Q: What surface does this nanobody cover on its target, a DUF177 domain-containing protein from a Flavobacteriales bacterium?

The target is MDVLKPYRIPFRGLKEGIHQFEFRLDGAFFEEFENEELIDSSFSIDLELDKKPTFLELRFDFEGEFKTECDRCMEDLTLPIEGSRDLIAKENGDMDDEDIICIGMNDTEVDLSRVFYEAIVIALPLKRAHEESDCDPEVLNDLDTYSRSDSEEMDPRWEALKKLK

The starting nanobody is QVQLVESGGGLVQPGGSLRLSCAASGSISLINIVGWYRQAPGEQRESVASMTSEGRTNYADSVKGRFTISRDNAKNTVALQMNSLKPEDTAVYYCHAKRELDPVAIRYWGQGTQVTVSS

Here is the predicted structure of the unmutated complex.
């Protein structure tokens, strides 16, 4: 079973003009890209494909929830993610242009799976933390207690210093 | 490939009735949801009525009790009976269909038909 097949759009049979698609991306999708960070997350994509005589205009918006752990308190964190992309798919495109998908002369489908994946990854925030007031105070207090208990009795030099006093 | 063509719009006095019809061409047998949307000048397009393939209906609060959606699978048509029309119902009405092919869905729209409620 090819999990990514639904994200390849057969375009040769489409009439010229606008076609609208919706996609859901969940753990099965992200597993194909070996991204363990996104396994518990889900996204939806609204795509507008405008078929022109010799190329495709592609515009999509995505939104979803990124489920992760807070960097501060280690509790569950859910972050809303949204974004958009505009692209062109055509024959003989510049392969180094990020906004162009190259289509081979004999291709009947355009594969959007990698484009969708990369757009979502780029939109993920670098900082993954609750607002400070939203972290569980008991977790923060336990971290402080653990830190204090770590400092004592294992240092023989400490006993020697007490004697000099 | 599904094409949707609306008909039945026009000018009607307040309190009057209109019946919109939407003819579908192509393979409508796999359509999960059919419905009607409307858009007044300067406003966003809004859902008016929808029907699932199982026949469950949903209506906007502003039209409940006045509008009735129906579907004739033999004729490949969807209809909207609009009764007790108000000036606020003035809008372009669009036929809509959604084909769900998890994890993908395809949306189809008609070109719209004008409904004007005015004395």
């Amino acid at each position: 079973m090819d999990v990514l097949k639904p994200y390849r759009i057969p375009f040769r049979g489409l009439k010229e003009g606008i076609h609208q698609f919706e996609f859901r991306l969940d753990g099965a999708f992200f597993e194909e890209f070996e991204n363990e960070e996104l396994i518990d997350s889900s996204f939806s994509i609204d795509l507008e494909l405008d078929k022109k005589p010799t190329f495709l205009e592609l515009r999509f918006d995505f939104e979803g929830e990124f489920k992760t752990e807070c960097d501060r308190c280690m509790e569950d964190l859910t972050l809303p993610i949204e974004g958009s992309r505009d692209l062109i798919a055509k024959e003989n495109g510049d392969m180094d242009d990020e906004d162009i998908i190259c289509i081979g002369m004999n291709d009947t489908e355009v594969d959007l799976s990698r484009v969708f994946y990369e757009a979502i990854v780029i939109a993920l925030p670098l900082k993954r933390a609750h607002e400070e007031s939203d972290c569980d105070p008991e977790v923060l207090n336990d971290l402080d207690t653990y830190s204090r208990s770590d400092s004592e009795e294992m240092d023989p030099r400490w006993e020697a210093l007490k004697k000099l006093k | 490939q599904v094409q949707l063509v609306e008909s039945g719009g026009g000018l009607v006095q307040p309190g009057g009735s209109l019946r919109l019809s939407c003819a579908a061409s192509g393979s409508i047998s796999l359509i999960n949801i059919v419905g009607w949307y409307r858009q007044a000048p300067g406003e966003q397009r809004e859902s008016v009525a929808s029907m699932t393939s199982e026949g469950r209906t949903n209506y906007a609060d502003s039209v409940k009790g006045r509008f009735t959606i129906s579907r004739d699978n033999a004729k490949n048509t969807v209809a909207l009976q609009m009764n007790s029309l108000k000036p606020e119902d003035t809008a372009v009405y669009y036929c809509h269909a959604k084909r769900e092919l998890d994890p993908v869905a395809i949306r189809y729209w008609g070109q719209g038909t004008q409904v004007t409620v005015s004395s």

A: Mainly an exposed strand and a short helix beside it, reached by the binder's CDR3 loop. All structures and effects here are computed, and none is confirmed by experiment. Numbering runs sequentially along each chain, without antibody conventions.

Q: The first step pairs Pro103→Phe with Ala105→Gln. The binder's Pro103 rests against target Pro6, Tyr7 and Arg24, and Ala105 makes a backbone hydrogen bond with target Glu22. Does the variant retain less affinity?

A: Yes, less is predicted. No reliable pose emerges, and neither substitution can be singled out.

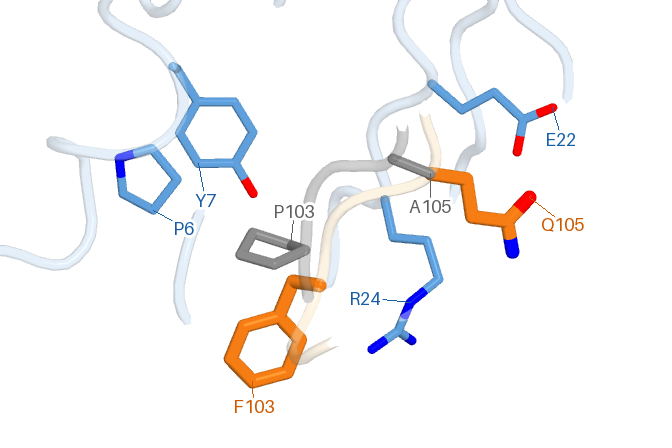
Pro103→Phe and Ala105→Gln near Pro6, Tyr7, Glu22 and Arg24, with old side chains gray, new ones orange and target residues blue. The close-ups each come from a single predicted structure, whose polar contacts are dashed; some don't hold up in repeat predictions, and the text doesn't count them.

Q: Val104 touches target Phe23. Would Val104→His bind less well?

A: Yes, less well in the model, with an uncertain placement. A polar ring may suit this hydrophobic spot poorly.

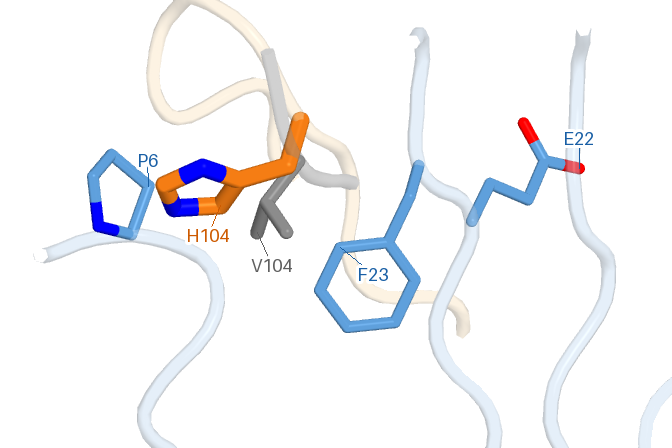
Val104→His near target Pro6, Glu22 and Phe23.

Q: Asp102 forms a salt bridge with target Arg24. Is Asp102→Ile an improvement?

A: No, a predicted setback, without a dependable pose. Isoleucine cannot pair with arginine and apparently offers nothing in exchange.

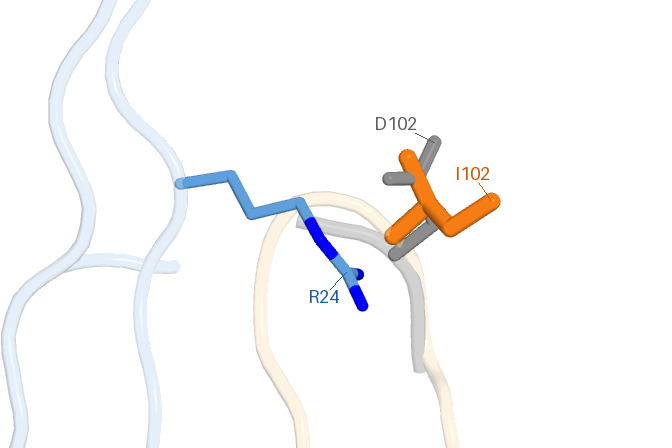
Asp102→Ile near target Arg24.

Q: Ala105 bonds to target Glu22 through its backbone. Which way, if any, would Ala105→Met move binding?

A: Downward, by prediction. The pose is unsettled, so crowding by the longer side chain is only a guess.

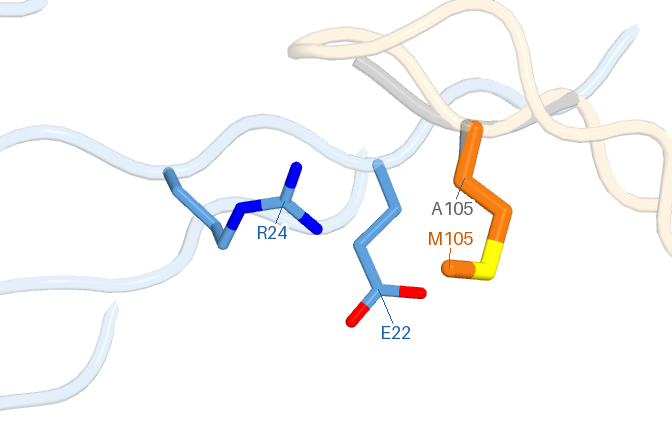
Ala105→Met near target Glu22 and Arg24.

Q: Lys98 has a salt bridge to target Glu22. Does Lys98→Arg make a better binder?

A: No, a worse one as modelled. The charge is preserved, yet no trustworthy pose remains to explain the loss.

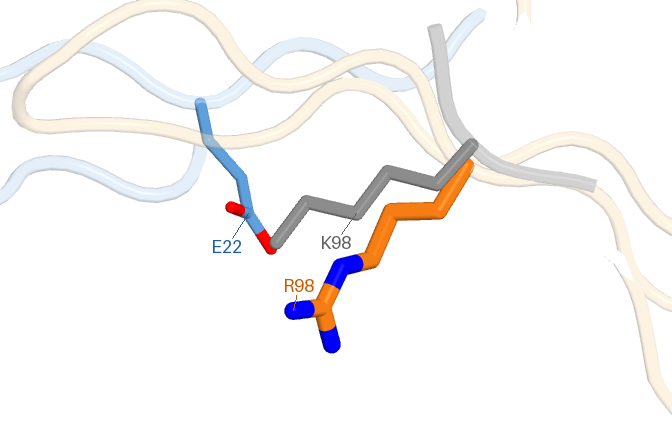
Lys98→Arg near target Glu22.

Q: Val104→Met and Ala105→Tyr alter the residues meeting target Phe23 and Glu22. Does binding rise?

A: No, it is predicted to fall, with the placement in doubt. Either larger side chain could be responsible. The starting sequence remains the working design.

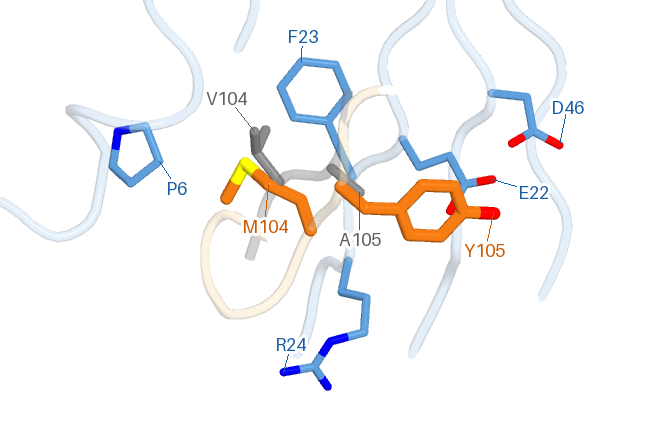
Val104→Met and Ala105→Tyr near target Glu22 and Phe23.

Q: Pro103→Met comes with Arg107→His. Pro103 touches target Pro6, Tyr7 and Arg24, while Arg107 bonds to target Gln20's backbone and forms a salt bridge with Glu22. Is less affinity retained?

A: No, predicted affinity grows, and both enter the working design. Met103 lies against Pro6 and Arg24, no longer Tyr7, and keeps proline's backbone bond to Arg24. His107 keeps the Gln20 bond, nestles against Gln20 and Glu22, and hydrogen-bonds to Glu22. A closer fit may offset the lost salt bridge, but the credit cannot be divided.

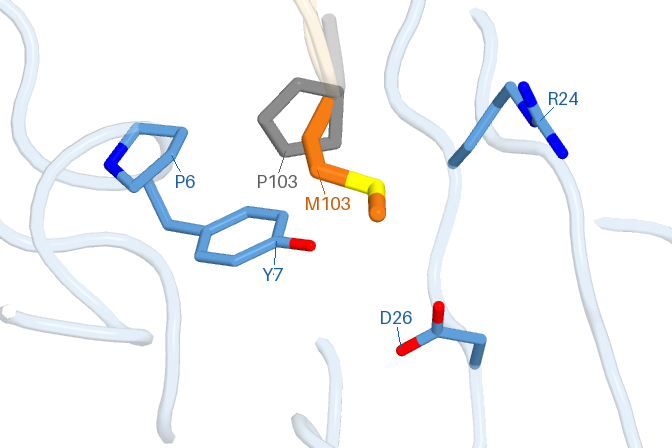
Pro103→Met near target Pro6, Tyr7 and Arg24.

Q: Ala105 bonds to target Glu22, and Ile106 leans on target Phe21. Would Ala105→Val with Ile106→Leu bind less well?

A: Yes, far less well by prediction, with no reliable pose. Both alter side-chain branching along the strand, and either might spoil the fit.

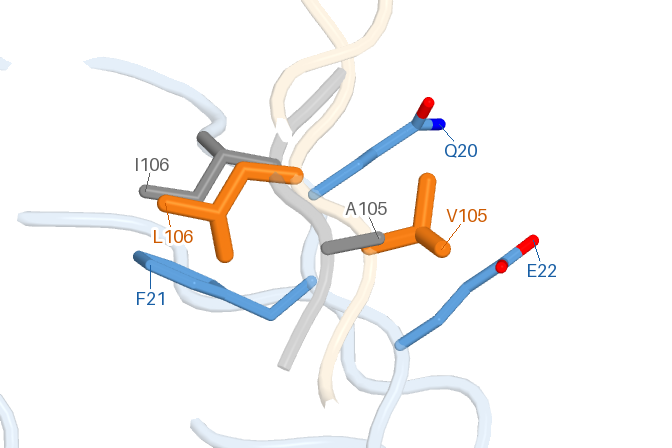
Ala105→Val and Ile106→Leu near target Gln20, Phe21 and Glu22.

Q: Lys98→Arg returns, now alongside Met103 and His107, again replacing a partner of target Glu22. Is it an improvement?

A: Yes, a predicted improvement, and it is kept. Arg98 holds the salt bridge despite nearing the target's positive Arg24, and Ala105 now also presses against Glu22. With Arg107 gone, Glu22 may accommodate an arginine from position 98 more readily. The same substitution can fare differently as its neighbours change.

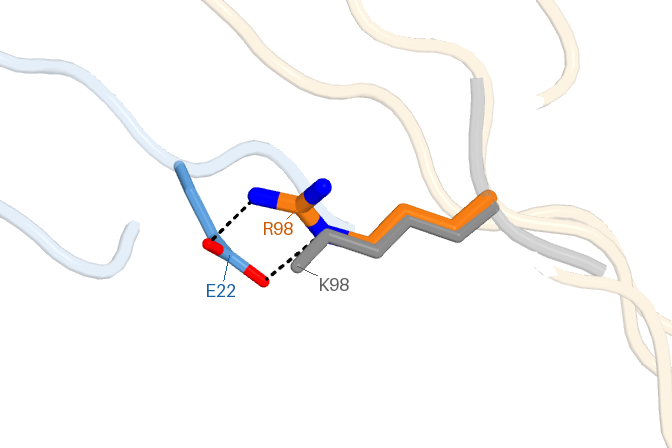
Lys98→Arg beside target Glu22.

Q: Where would Arg98→Glu, reversing the charge paired with target Glu22, move binding?

A: Sharply downward in the model. The binder sits differently, and Glu98 finds no lasting contact. Repulsion from Glu22 is the likely reason.

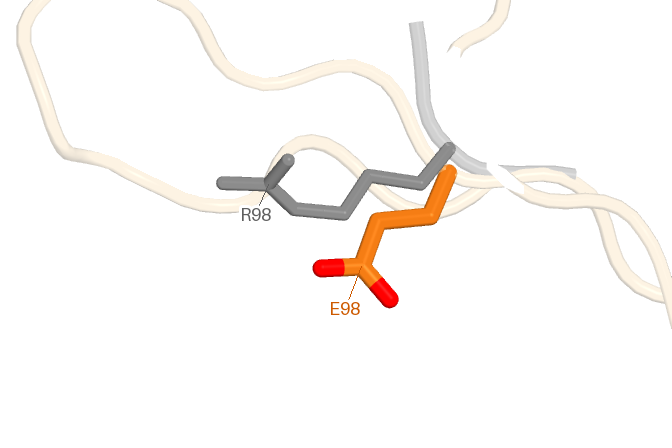
Arg98→Glu, with no target residue close enough to draw.

Q: Asp102 now makes a backbone hydrogen bond to target Arg24. Does Asp102→Gly make a better binder?

A: No, it is predicted to be about the same, so Asp102 stays. Gly102 has no consistent contact, and Ala105 stops pressing on Glu22. Aspartate apparently contributes little by now.

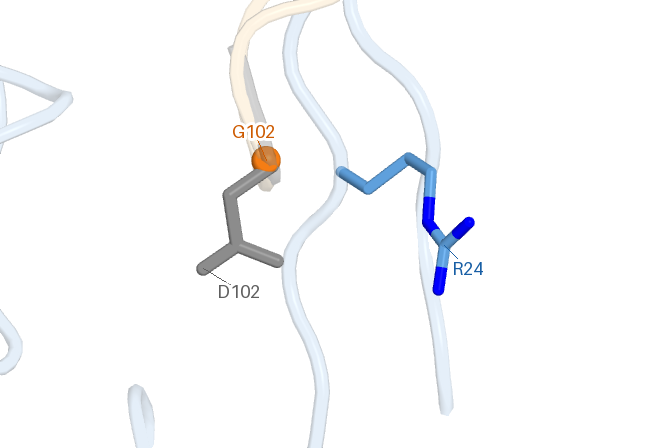
Asp102→Gly near target Arg24.

Q: Arg98→Tyr replaces the salt bridge partner of target Glu22 with an aromatic ring. Does binding rise?

A: No, computed binding falls steeply. Tyr98 hydrogen-bonds to Glu22 and touches target Leu161. The pose shifts, bringing binder Ile33 and Tyr37 to Leu161, and Tyr37 to target Leu164, while Ala105 loses its packing. These additions seemingly cannot replace the charge pair.

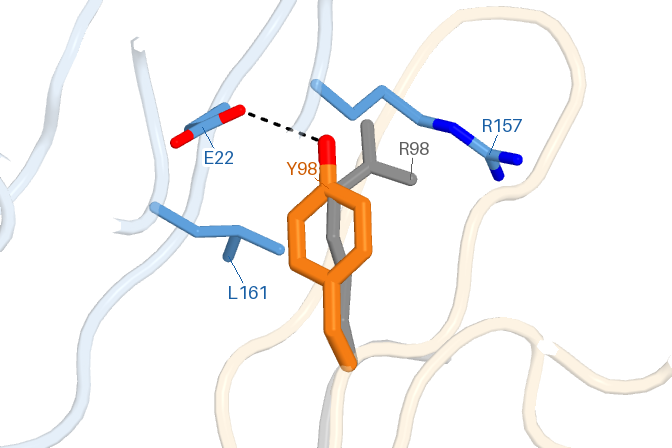
Arg98→Tyr near target Glu22, Arg157 and Leu161.

Q: Asp102→Tyr changes the residue with the backbone bond to target Arg24. Does the variant retain less affinity?

A: No, it is predicted to hold more, and Tyr102 joins the working design. It lies against target Met1 and Pro6, so its broad ring probably reaches nonpolar surface that aspartate leaves unused.

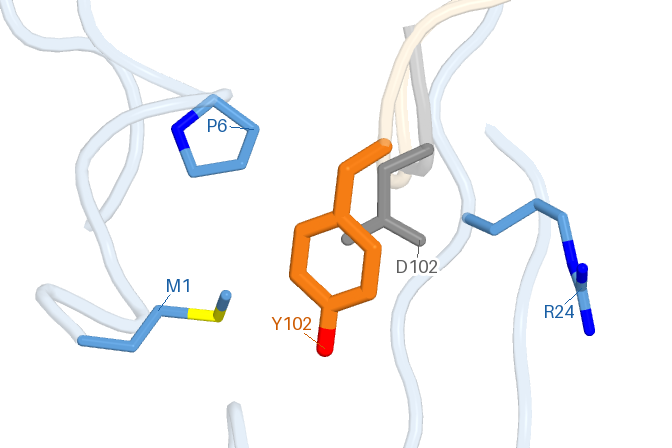
Asp102→Tyr near target Met1, Pro6 and Arg24.

Q: Ile106 rests on target Phe21. Would Ile106→Met bind less well?

A: Yes, less well, as predicted. Met106 still meets Phe21, but Ala105 no longer packs against Glu22. Isoleucine's branching may brace this stretch better than flexible methionine.

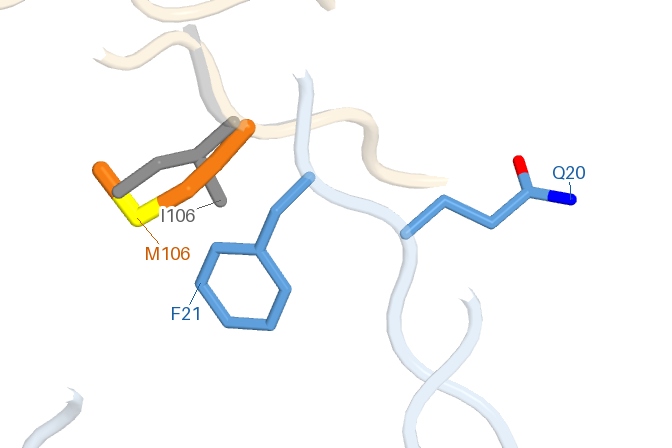
Ile106→Met near target Gln20 and Phe21.

Q: Val104 now touches target Phe21 and Phe23, and Ala105 both bonds to and presses on Glu22. Is Val104→Ile with Ala105→Pro an improvement?

A: No, a large predicted setback, without a credible pose. Proline lacks the amide hydrogen used in strand pairing, a plausible cause, though Ile104 may contribute.

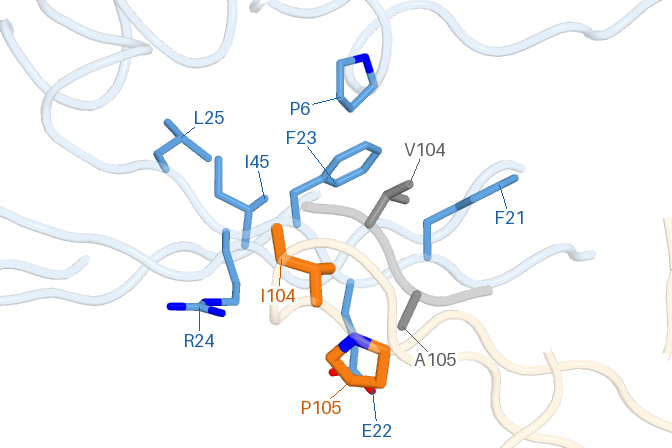
Val104→Ile and Ala105→Pro near target Phe21, Glu22 and Phe23.

Q: Val104 sits on target Phe21 and Phe23, and Ile106 on Phe21. Which way would Val104→Ile with Ile106→Leu move binding?

A: Far downward, by prediction. Both keep the same partners, so the contacts don't explain it. Exact shape may matter, but neither substitution is tested alone.

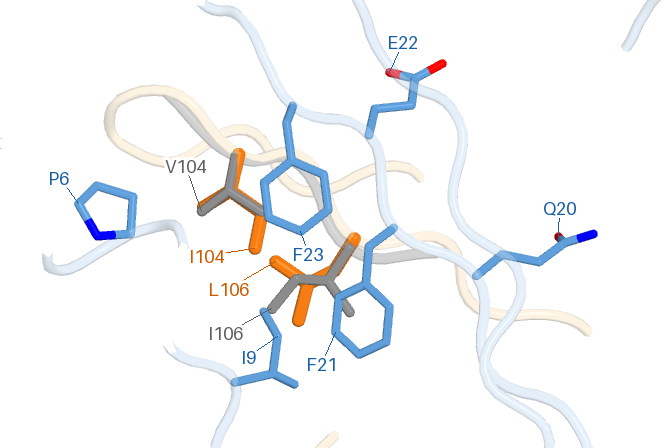
Val104→Ile and Ile106→Leu near target Phe21 and Phe23.

Q: Tyr102 covers target Met1 and Pro6, and Met103 meets Pro6 and Arg24. Do Tyr102→Ile and Met103→Leu make a better binder?

A: No, a much worse one in the model, with no dependable placement. These branched side chains may lack the reach of the originals, though their effects cannot be separated.

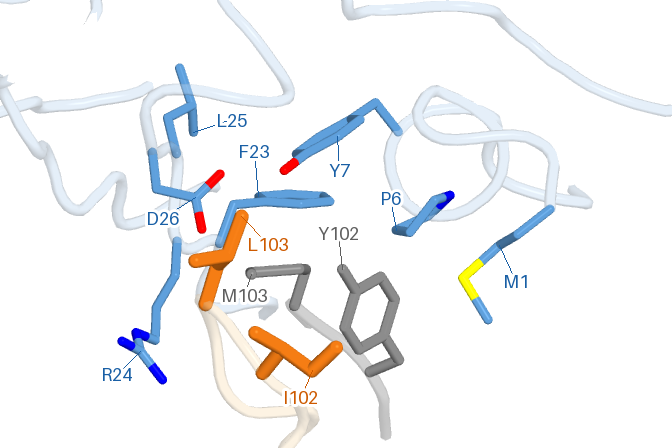
Tyr102→Ile and Met103→Leu near target Met1, Pro6 and Arg24.

Q: Tyr102→Arg and Ala105→Trp change the residues against target Met1 and Pro6, and against Glu22, respectively. Does binding rise?

A: No, predicted binding drops greatly. Arg102 finds no stable partner. Trp105 keeps alanine's contacts with Glu22, but Arg98 loses its salt bridge there. Lost ring packing and crowding around Glu22 could both contribute.

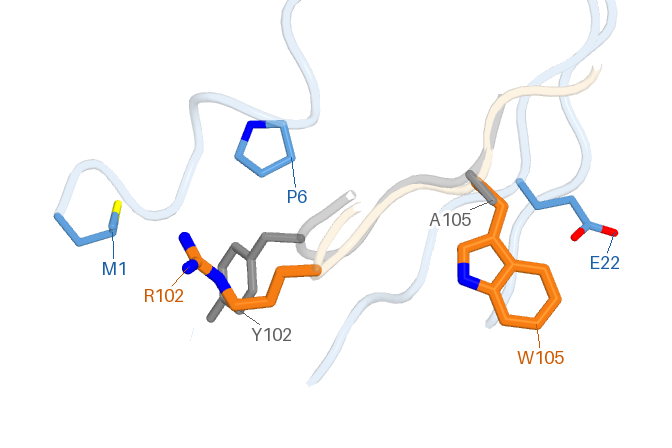
Tyr102→Arg and Ala105→Trp near target Met1, Pro6 and Glu22.

Q: Which design comes out best?

A: The one carrying Lys98→Arg, Asp102→Tyr, Pro103→Met and Arg107→His. It is predicted to bind far better than the start, with a confidently modelled interface.

Its sequence is QVQLVESGGGLVQPGGSLRLSCAASGSISLINIVGWYRQAPGEQRESVASMTSEGRTNYADSVKGRFTISRDNAKNTVALQMNSLKPEDTAVYYCHARRELYMVAIHYWGQGTQVTVSS

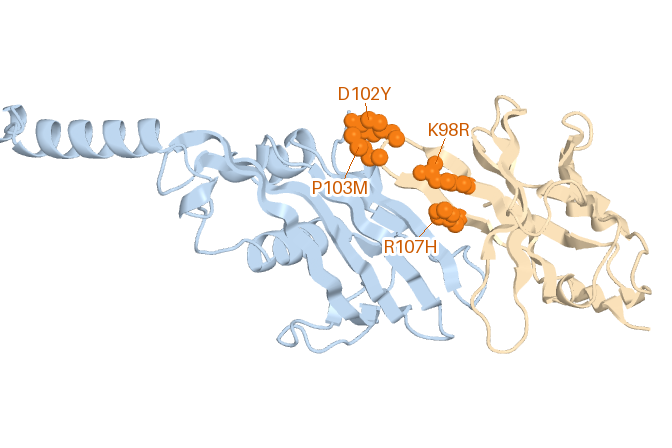
The final complex, with the target pale blue, the binder pale orange and side chains that differ from the start as orange spheres.

Q: What does this target want from a binder?

A: The predictions favor a CDR3 laid along the target strand, with backbone bonds from binder positions 103, 105 and 107 to Arg24, Glu22 and Gln20. Framework Trp109 adds a hydrogen bond to Gln20.

Around target Glu22, they favor a positive charge at 98, with arginine preferred once Met103 and His107 are present, and a small alanine at 105. Target Phe21 and Phe23 suit compact, branched Val104, with Ile106 also on Phe21. Target Met1 and Pro6 suit a tyrosine ring at 102, with Met103 spanning Pro6 and Arg24. Met103 and His107 are supported only as a pair.

The predictions argue against an acidic or aromatic residue at 98, histidine at 104 and methionine at 106. Every variant replacing Ala105 also fares worse, though most carry a second substitution. Even conservative hydrophobic swaps at 104 and 106, made together, are predicted to cost heavily.